# Substitutions in a nanobody designed against TusC

The target was the sulfurtransferase TusC from an Oceanospirillaceae bacterium.

Target sequence: MSTLIVLRSTPYGNTNAKDALDVVLTLAAFEQQPALLYQGLGVQQLLLDASMQSPFKHVGKILGALPMYDVEQVYVDLASMEEYGILPQQLASLPVACHLLTSHQVSDLMHSHQHVMVF

Starting nanobody: QVQLQESGGGLVQPGGSLRLSCAASGFTFRLYAMGWFRQAPGKEREFVAASMSVVGTTNYADSVKGRFTISTDNAKNTVYLQMNSLNSGDTAVYYCAAGNVVTPDGSRPSYYNYWGQGTQVTVSS

Folding the sequences together gives this model.
Amino acid sequence: MSTLIVLRSTPYGNTNAKDALDVVLTLAAFEQQPALLYQGLGVQQLLLDASMQSPFKHVGKILGALPMYDVEQVYVDLASMEEYGILPQQLASLPVACHLLTSHQVSDLMHSHQHVMVF
Amino acid sequence: QVQLQESGGGLVQPGGSLRLSCAASGFTFRLYAMGWFRQAPGKEREFVAASMSVVGTTNYADSVKGRFTISTDNAKNTVYLQMNSLNSGDTAVYYCAAGNVVTPDGSRPSYYNYWGQGTQVTVSS
Repeated sequence: MSTLIVLRSTPYGNTNAKDALDVVLTLAAFEQQPALLYQGLGVQQLLLDASMQSPFKHVGKILGALPMYDVEQVYVDLASMEEYGILPQQLASLPVACHLLTSHQVSDLMHSHQHVMVF
Repeated sequence: QVQLQESGGGLVQPGGSLRLSCAASGFTFRLYAMGWFRQAPGKEREFVAASMSVVGTTNYADSVKGRFTISTDNAKNTVYLQMNSLNSGDTAVYYCAAGNVVTPDGSRPSYYNYWGQGTQVTVSS
């Protein structure tokens, strides 16, 4: 696996969440299934669902399409969830399975990819 | 390093029962899904059962629903598979799997990072 997309930005006041997922879909369309890592304030992007306002519905729709493109490596930094008060149960309704990583596992993930893109 | 060790396999007559156990050892971490898969000779590995502790659900393959029961003992970090009313179609190597994944559906092998070596279950008359 050669590309890791890191989502670090708050979902509010910018287009970074959408931009990251657009890159993911583009890579997957060329059969380069990237891994995703939600880290820092980026973990808040996981709480956006179809009940949100229009721009966030688009992000949720793209996330739900990832399994169709065989993008199954979706990782979440557990330390970031704890820092921002996000419980694992809150991720249960997402259309993708989320793999919760310790800080050591996040470091290992970063080192195992040739290309890391941060949004 | 996390290791998964299955036990409880063996030879059993049709209609009989077995209880499989799977204990995790080596490194203690929070497991969000524990699953059982099986593979008969010449066939692909297939899902049997999973316990998704964070979601609080269990899931079973249609072929075993009502006959098999997955359960956990969190104090021992162990998962069990109670297999009742066994038939020849249940003959396979049974694998325990574990992953730190949040999902309501634990049926995909790709969700699991750790796998046991397998234990043979043989149902024969």

All structures and binding effects here came from a computer model's assessment of the interface, and none was measured.

## V to D at position 101, V to M at 102, S to K at 110

With each chain numbered sequentially, binder V101 lay against target H99, which binder S110 only grazed. Binder V102, also in CDR3, touched target L91, A92 and L100 and shared a backbone hydrogen bond with C98.

The variant was predicted to bind far more weakly than its parent, the starting design, and could not be placed reliably. New charges or the longer methionine may have disrupted the fit, but their effects could not be separated.

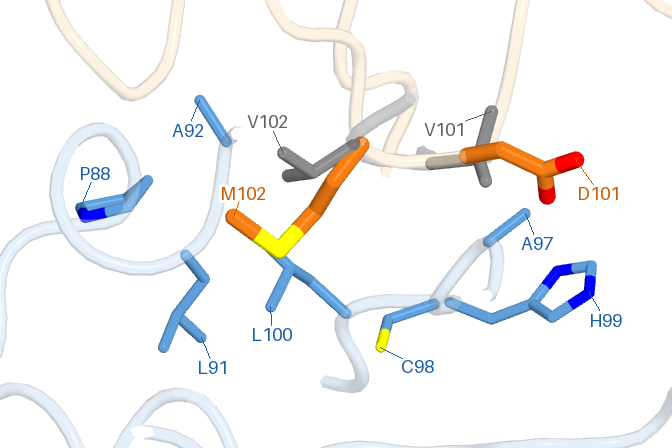
V to D at 101 and V to M at 102 near target L91, A92, C98 and H99, with old side chains gray, new ones orange and target residues blue. The close-ups each come from a single predicted structure, whose polar contacts are dashed; the description keeps to bonds found in a majority of the models.

## Y to F at position 111

Binder Y111 rested against target A97. Removing its hydroxyl left predicted binding essentially unchanged, and the parent was kept. Phenylalanine made the same contact, suggesting that the hydroxyl contributed little.

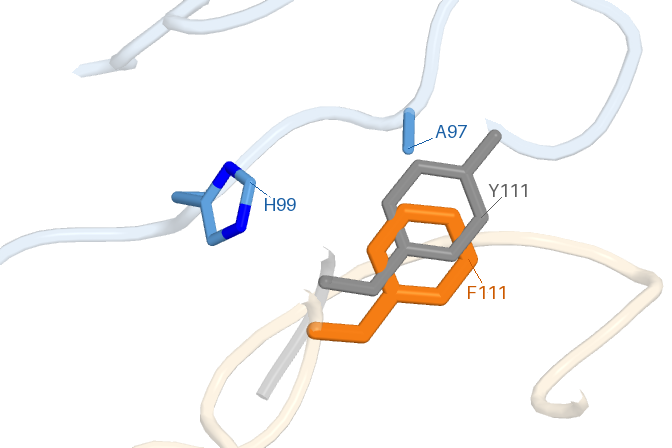
Y to F at 111, beside target A97 and H99.

## V to Y at position 101

This substitution put an aromatic ring where binder V101 met target H99. By the model, the variant was far less likely to bind, and it was dropped. No dependable pose emerged, perhaps because tyrosine was too bulky for a space that suited valine.

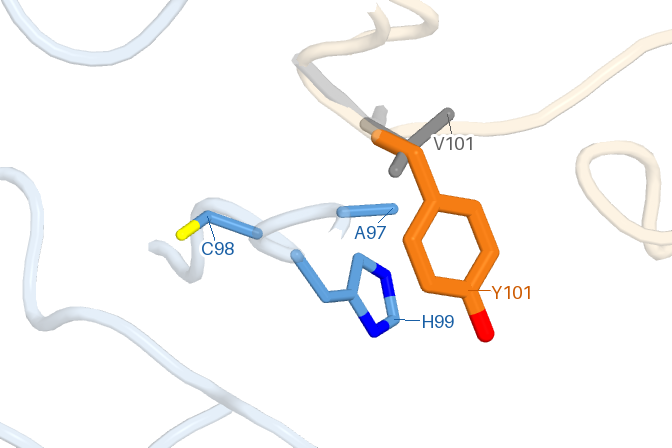
V to Y at 101, with target A97, C98 and H99.

## Y to G at position 114

Binder Y114, in CDR3, only brushed target Q105. The glycine variant scored about level with the parent and was not adopted. G114 had no lasting target contact, while binder R108 gained packing against its salt-bridge partner, target E72. The ring appeared dispensable in this parent.

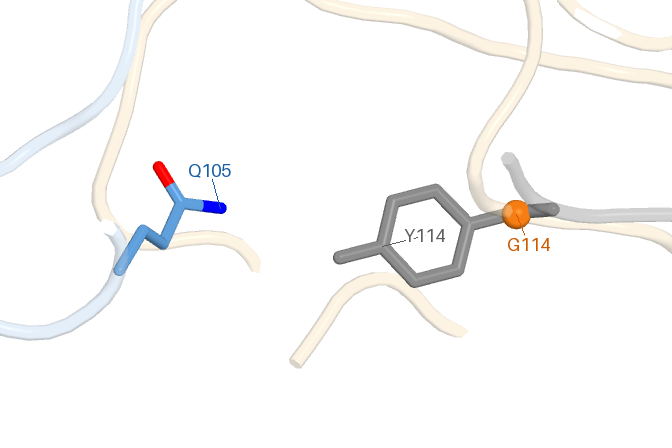
Y to G at 114, near target Q105.

## N to T at position 113

Binder N113, also in CDR3, made no consistent contact with the target. The threonine variant was predicted to bind more tightly and became the parent. T113 had no steady partner either, so its contacts did not explain the gain. An effect on loop shape was one possibility.

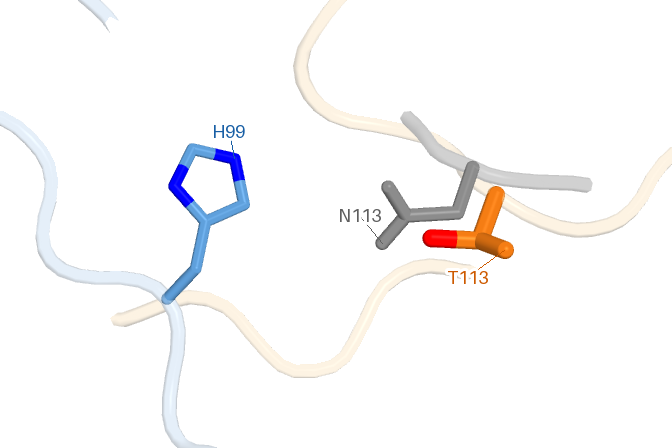
N to T at 113, shown with target H99.

## T to S at position 103

Binder T103, in CDR3, sat against target A97. Taking away its methyl group gave a variant that was inferior by the score, so the parent stayed. Serine still met A97, and binder V55 picked up a contact with target A92. Neither observation accounted for the decline.

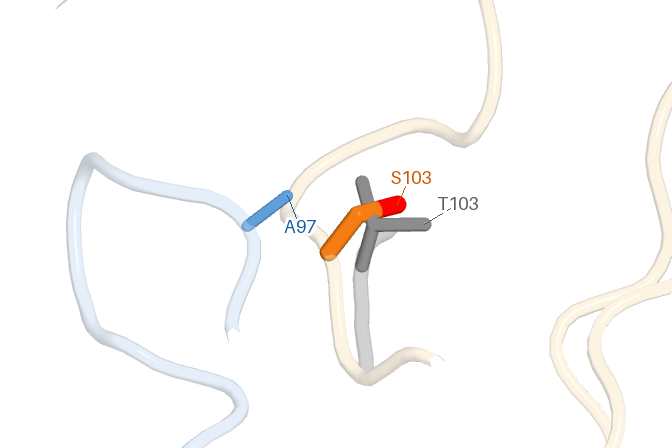
T to S at 103, next to target A97.

## N to P at position 100

Binder N100, in CDR3, leaned on target L100 and hydrogen-bonded to its backbone through both main chain and side chain. The proline variant was predicted to bind more weakly and was set aside.

Of those interactions, only the main-chain bond survived. Binder L31 also lost target P88, while binder V55 gained target A92. Proline restricts backbone angles and may have shifted how the loops sat.

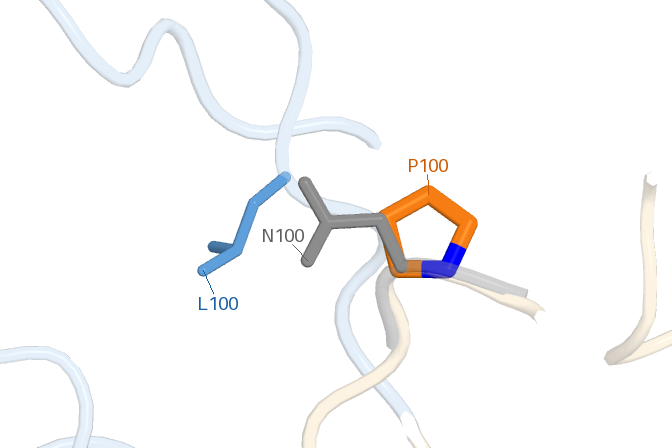
N to P at binder position 100, beside target L100.

## L to I at position 31

Binder L31, in CDR1, touched target P88. With isoleucine, the nanobody was less likely to bind, by the model, and leucine was retained. I31 held no steady contact, although binder Y32 reached target L100 and binder Y111 reached target H99. Branching closer to the backbone may have kept the side chain from reaching P88.

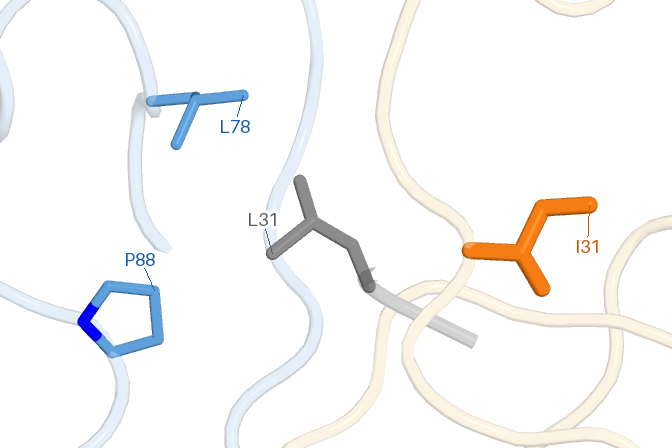
L to I at 31, with target L78 and P88.

## V to S at position 102

Binder V102 nestled among target L91, A92 and L100, with its backbone bonded to C98. The serine variant was far inferior by the score and was discarded. The model found no convincing placement for it. A small polar side chain probably could not replace valine on this hydrophobic patch.

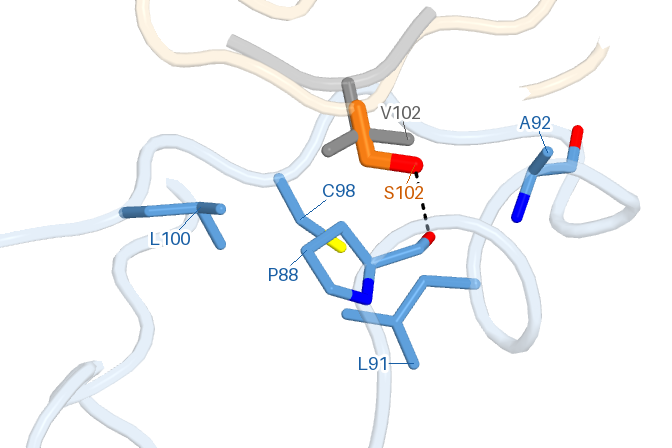
V to S at 102, among target P88, L91, A92, C98 and L100.

## A to L at position 33, V to T at 101, Y to D at 111

Binder A33, in CDR1, had no stable target contact. Binder V101 touched target A97 and H99, and binder Y111 touched A97. The combination was predicted to bind more tightly, and all three substitutions were carried forward.

L33 still lacked a steady partner, T101 kept both of valine's contacts, and D111 only skimmed target A97 and H99. Binder Y32 gained target P88 and L100, and binder V102 also reached P88 as binder L31 left it. Threonine's valine-like shape likely preserved the fit, and L33 may have repositioned CDR1, but no single substitution could be credited.

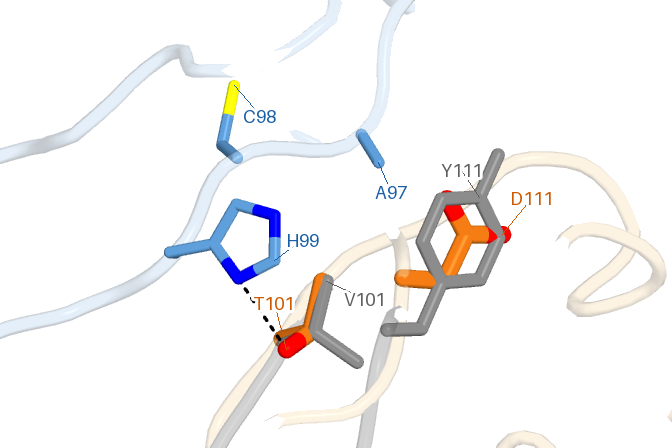
V to T at 101 and Y to D at 111, near target A97, C98 and H99.

## V to P at position 102

In the new parent, binder V102 contacted target P88, L91 and A92 and kept its backbone bond to C98. Proline made binding far less likely, by the model, and was rejected. There was no trustworthy pose to inspect. Proline lacks an amide hydrogen and constrains the chain, so it may have prevented the pairing with target C98.

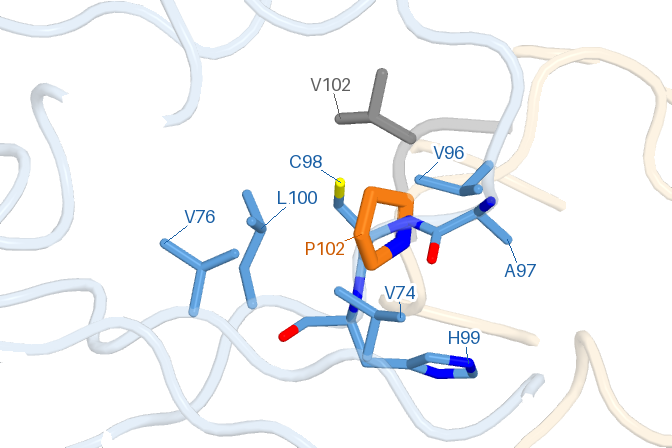
V to P at 102, laid onto the parent's pose near target V96, A97, C98 and H99.

## F to I at position 29, T to S at 103, Y to A at 114

Binder F29, in CDR1, lay against target T102, and binder T103 against target A97. Binder Y114 by now formed a hydrogen bond with target Q105.

Predicted binding was far weaker, and the parent stood. The variant had no reliable pose. Removing two aromatic side chains may have cost support around target T102 and Q105, though the individual effects were unresolved.

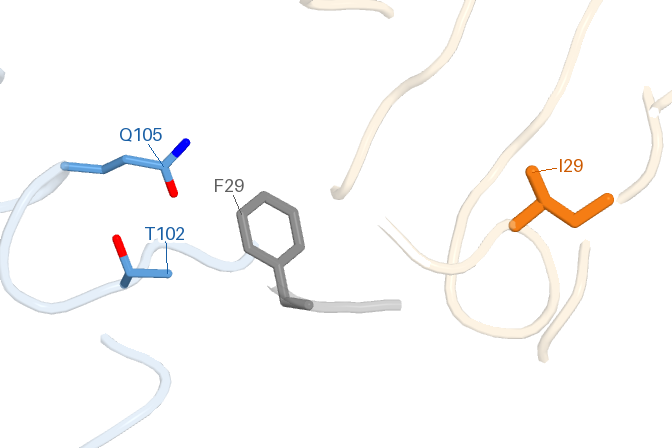
F to I at 29, overlaid on the parent's pose beside target T102 and Q105.

## N to L at position 100, T to V at 101, V to W at 102

Binder N100 hydrogen-bonded to target L100, and binder T101 touched target A97 and H99. Binder V102 covered target P88, L91 and A92 while pairing with C98.

This variant was far inferior by the score and was not kept. Its placement was uncertain. Since valine had served at 101 in earlier parents, the bulky tryptophan or the leucine seemed the likelier cause.

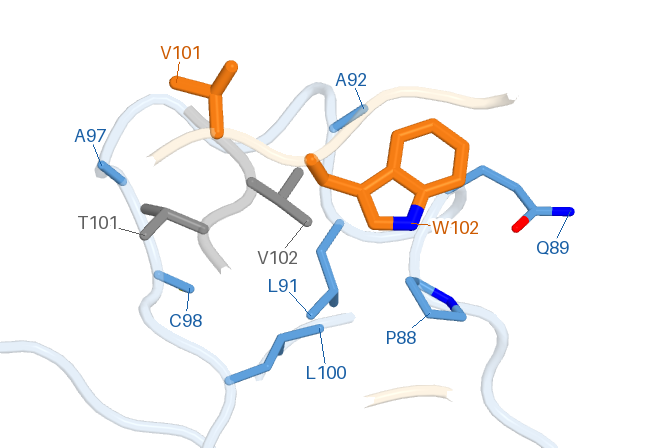
V to W at 102 and T to V at 101, with target P88, L91, A92, A97 and C98.

## F to Y at position 29, Y to K at 32, S to D at 110

Binder F29 touched target T102, and binder Y32 spanned target P88 and L100. Binder S110 sat against target E72 and made hydrogen bonds with it and with H99.

By the model, the variant was far less likely to bind, leaving the parent in place. No clear pose was found. Aspartate might have been repelled by target E72, and lysine might have covered the nonpolar surface poorly, but neither was tested alone.

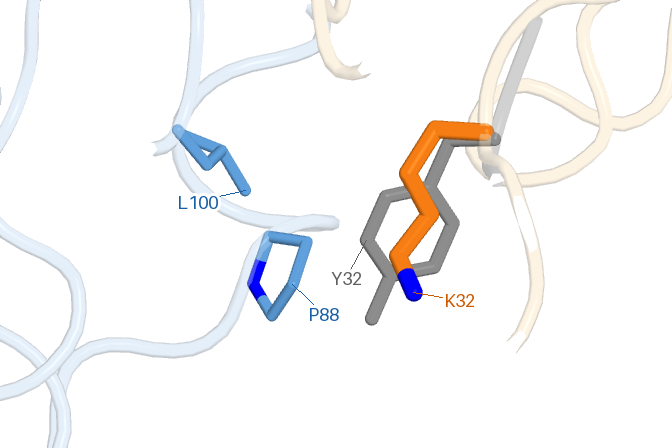
Y to K at 32, superimposed on the parent's pose near target P88 and L100.

## F to Q at position 29, V to L at 102, P to A at 104

Binder F29 met target T102, and binder P104, in CDR3, met target P95. Binder V102 occupied the patch formed by target P88, L91 and A92. The variant was predicted to bind more weakly and was passed over.

Binder Q29 made only glancing contacts, and A104 just grazed target A92. Binder L102 kept the backbone bond to target C98 but traded A92 for L100. Binder V54 gained target A92, and binder N100 exchanged its side-chain hydrogen bond for packing on target L100. Leucine thus seemed to fit, and the loss could also have come from looser packing at 29 or 104.

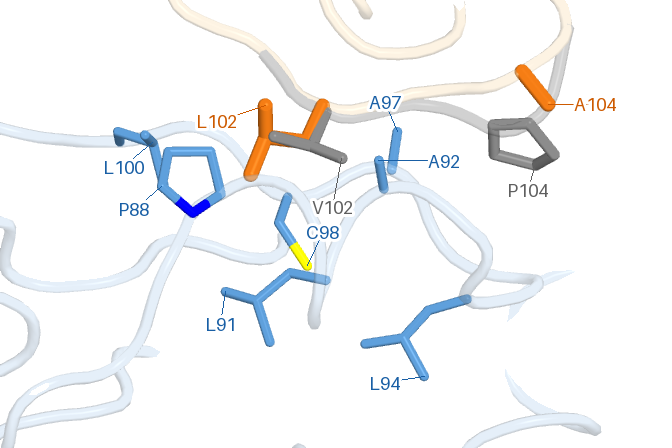
V to L at 102 and P to A at 104, among target P88, L91, A92, C98 and L100.

## T to S at position 103, in the later parent

Binder T103 still rested on target A97, but the parent had acquired L33, T101 and D111 since serine was last tried alone. This time the variant was superior by the score and became the parent.

S103 made only faint contact with target A97, while binder P104 settled against target V96 and A97. Binder F29 lost target T102, and binder N100 lost its side-chain hydrogen bond. The smaller residue may have let this version of the loop seat differently. The opposite outcomes of one substitution showed that its predicted effect depended on the surrounding sequence.

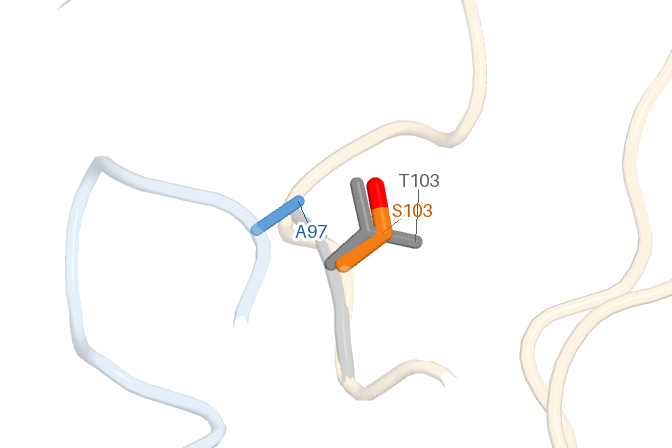
T to S at 103, shown with target A97.

## N to I at position 100

Binder N100 now held target L100 through a main-chain hydrogen bond alone. The isoleucine variant was predicted to bind far more weakly, so asparagine stayed. Isoleucine kept that bond and even added packing on target L100, leaving the drop unexplained by contacts. Like proline, it may have disfavored the backbone shape the loop needed.

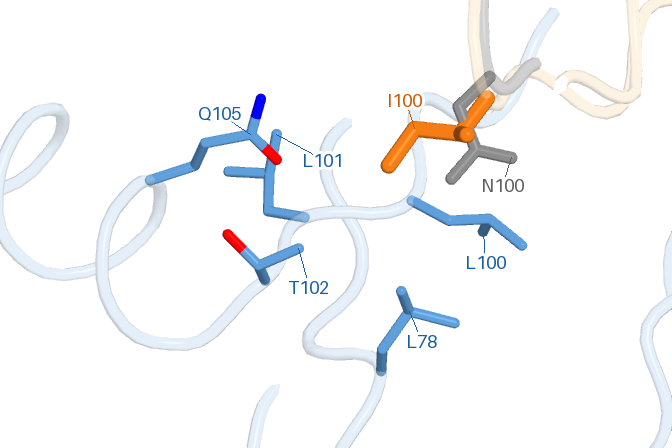
N to I at binder position 100, near target L78, L100, T102 and Q105.

## The final design and what the predictions favor

The best design carried A to L at position 33, V to T at 101, T to S at 103, Y to D at 111 and N to T at 113. It was predicted to bind far more tightly than the start, with a confidently modelled interface.

Final nanobody: QVQLQESGGGLVQPGGSLRLSCAASGFTFRLYLMGWFRQAPGKEREFVAASMSVVGTTNYADSVKGRFTISTDNAKNTVYLQMNSLNSGDTAVYYCAAGNTVSPDGSRPSDYTYWGQGTQVTVSS

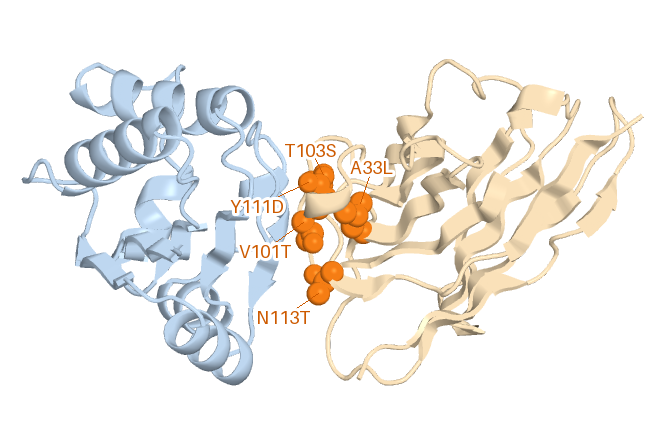
The final complex, with the target pale blue, the binder pale orange and side chains that differ from the start as orange spheres.

The predictions favored a CDR3 that paired its backbone with target C98 and L100 through binder positions 102 and 100. Valine was preferred at 102, covering the hydrophobic patch of target P88, L91, A92 and L100. Asparagine was preferred at 100, and a compact threonine or valine at 101 against target A97 and H99.

Around that core, aromatic binder Y32 covered target P88 and L100, binder V54 met target P88 and Q89, and binder P104 met target V96 and A97. Acidic target E72 was matched by the binder's positive R108 and hydrogen-bonding S110. Binder position 111 was tolerant, threonine helped at 113 without steady contact, and serine helped at 103 only in the later parent.

The predictions argued against serine or proline at binder position 102, tyrosine at 101, proline or isoleucine at 100, and isoleucine at 31. Charges at 32, 101 or 110 and larger residues at 102 also looked unfavorable, though that evidence came only from combined substitutions.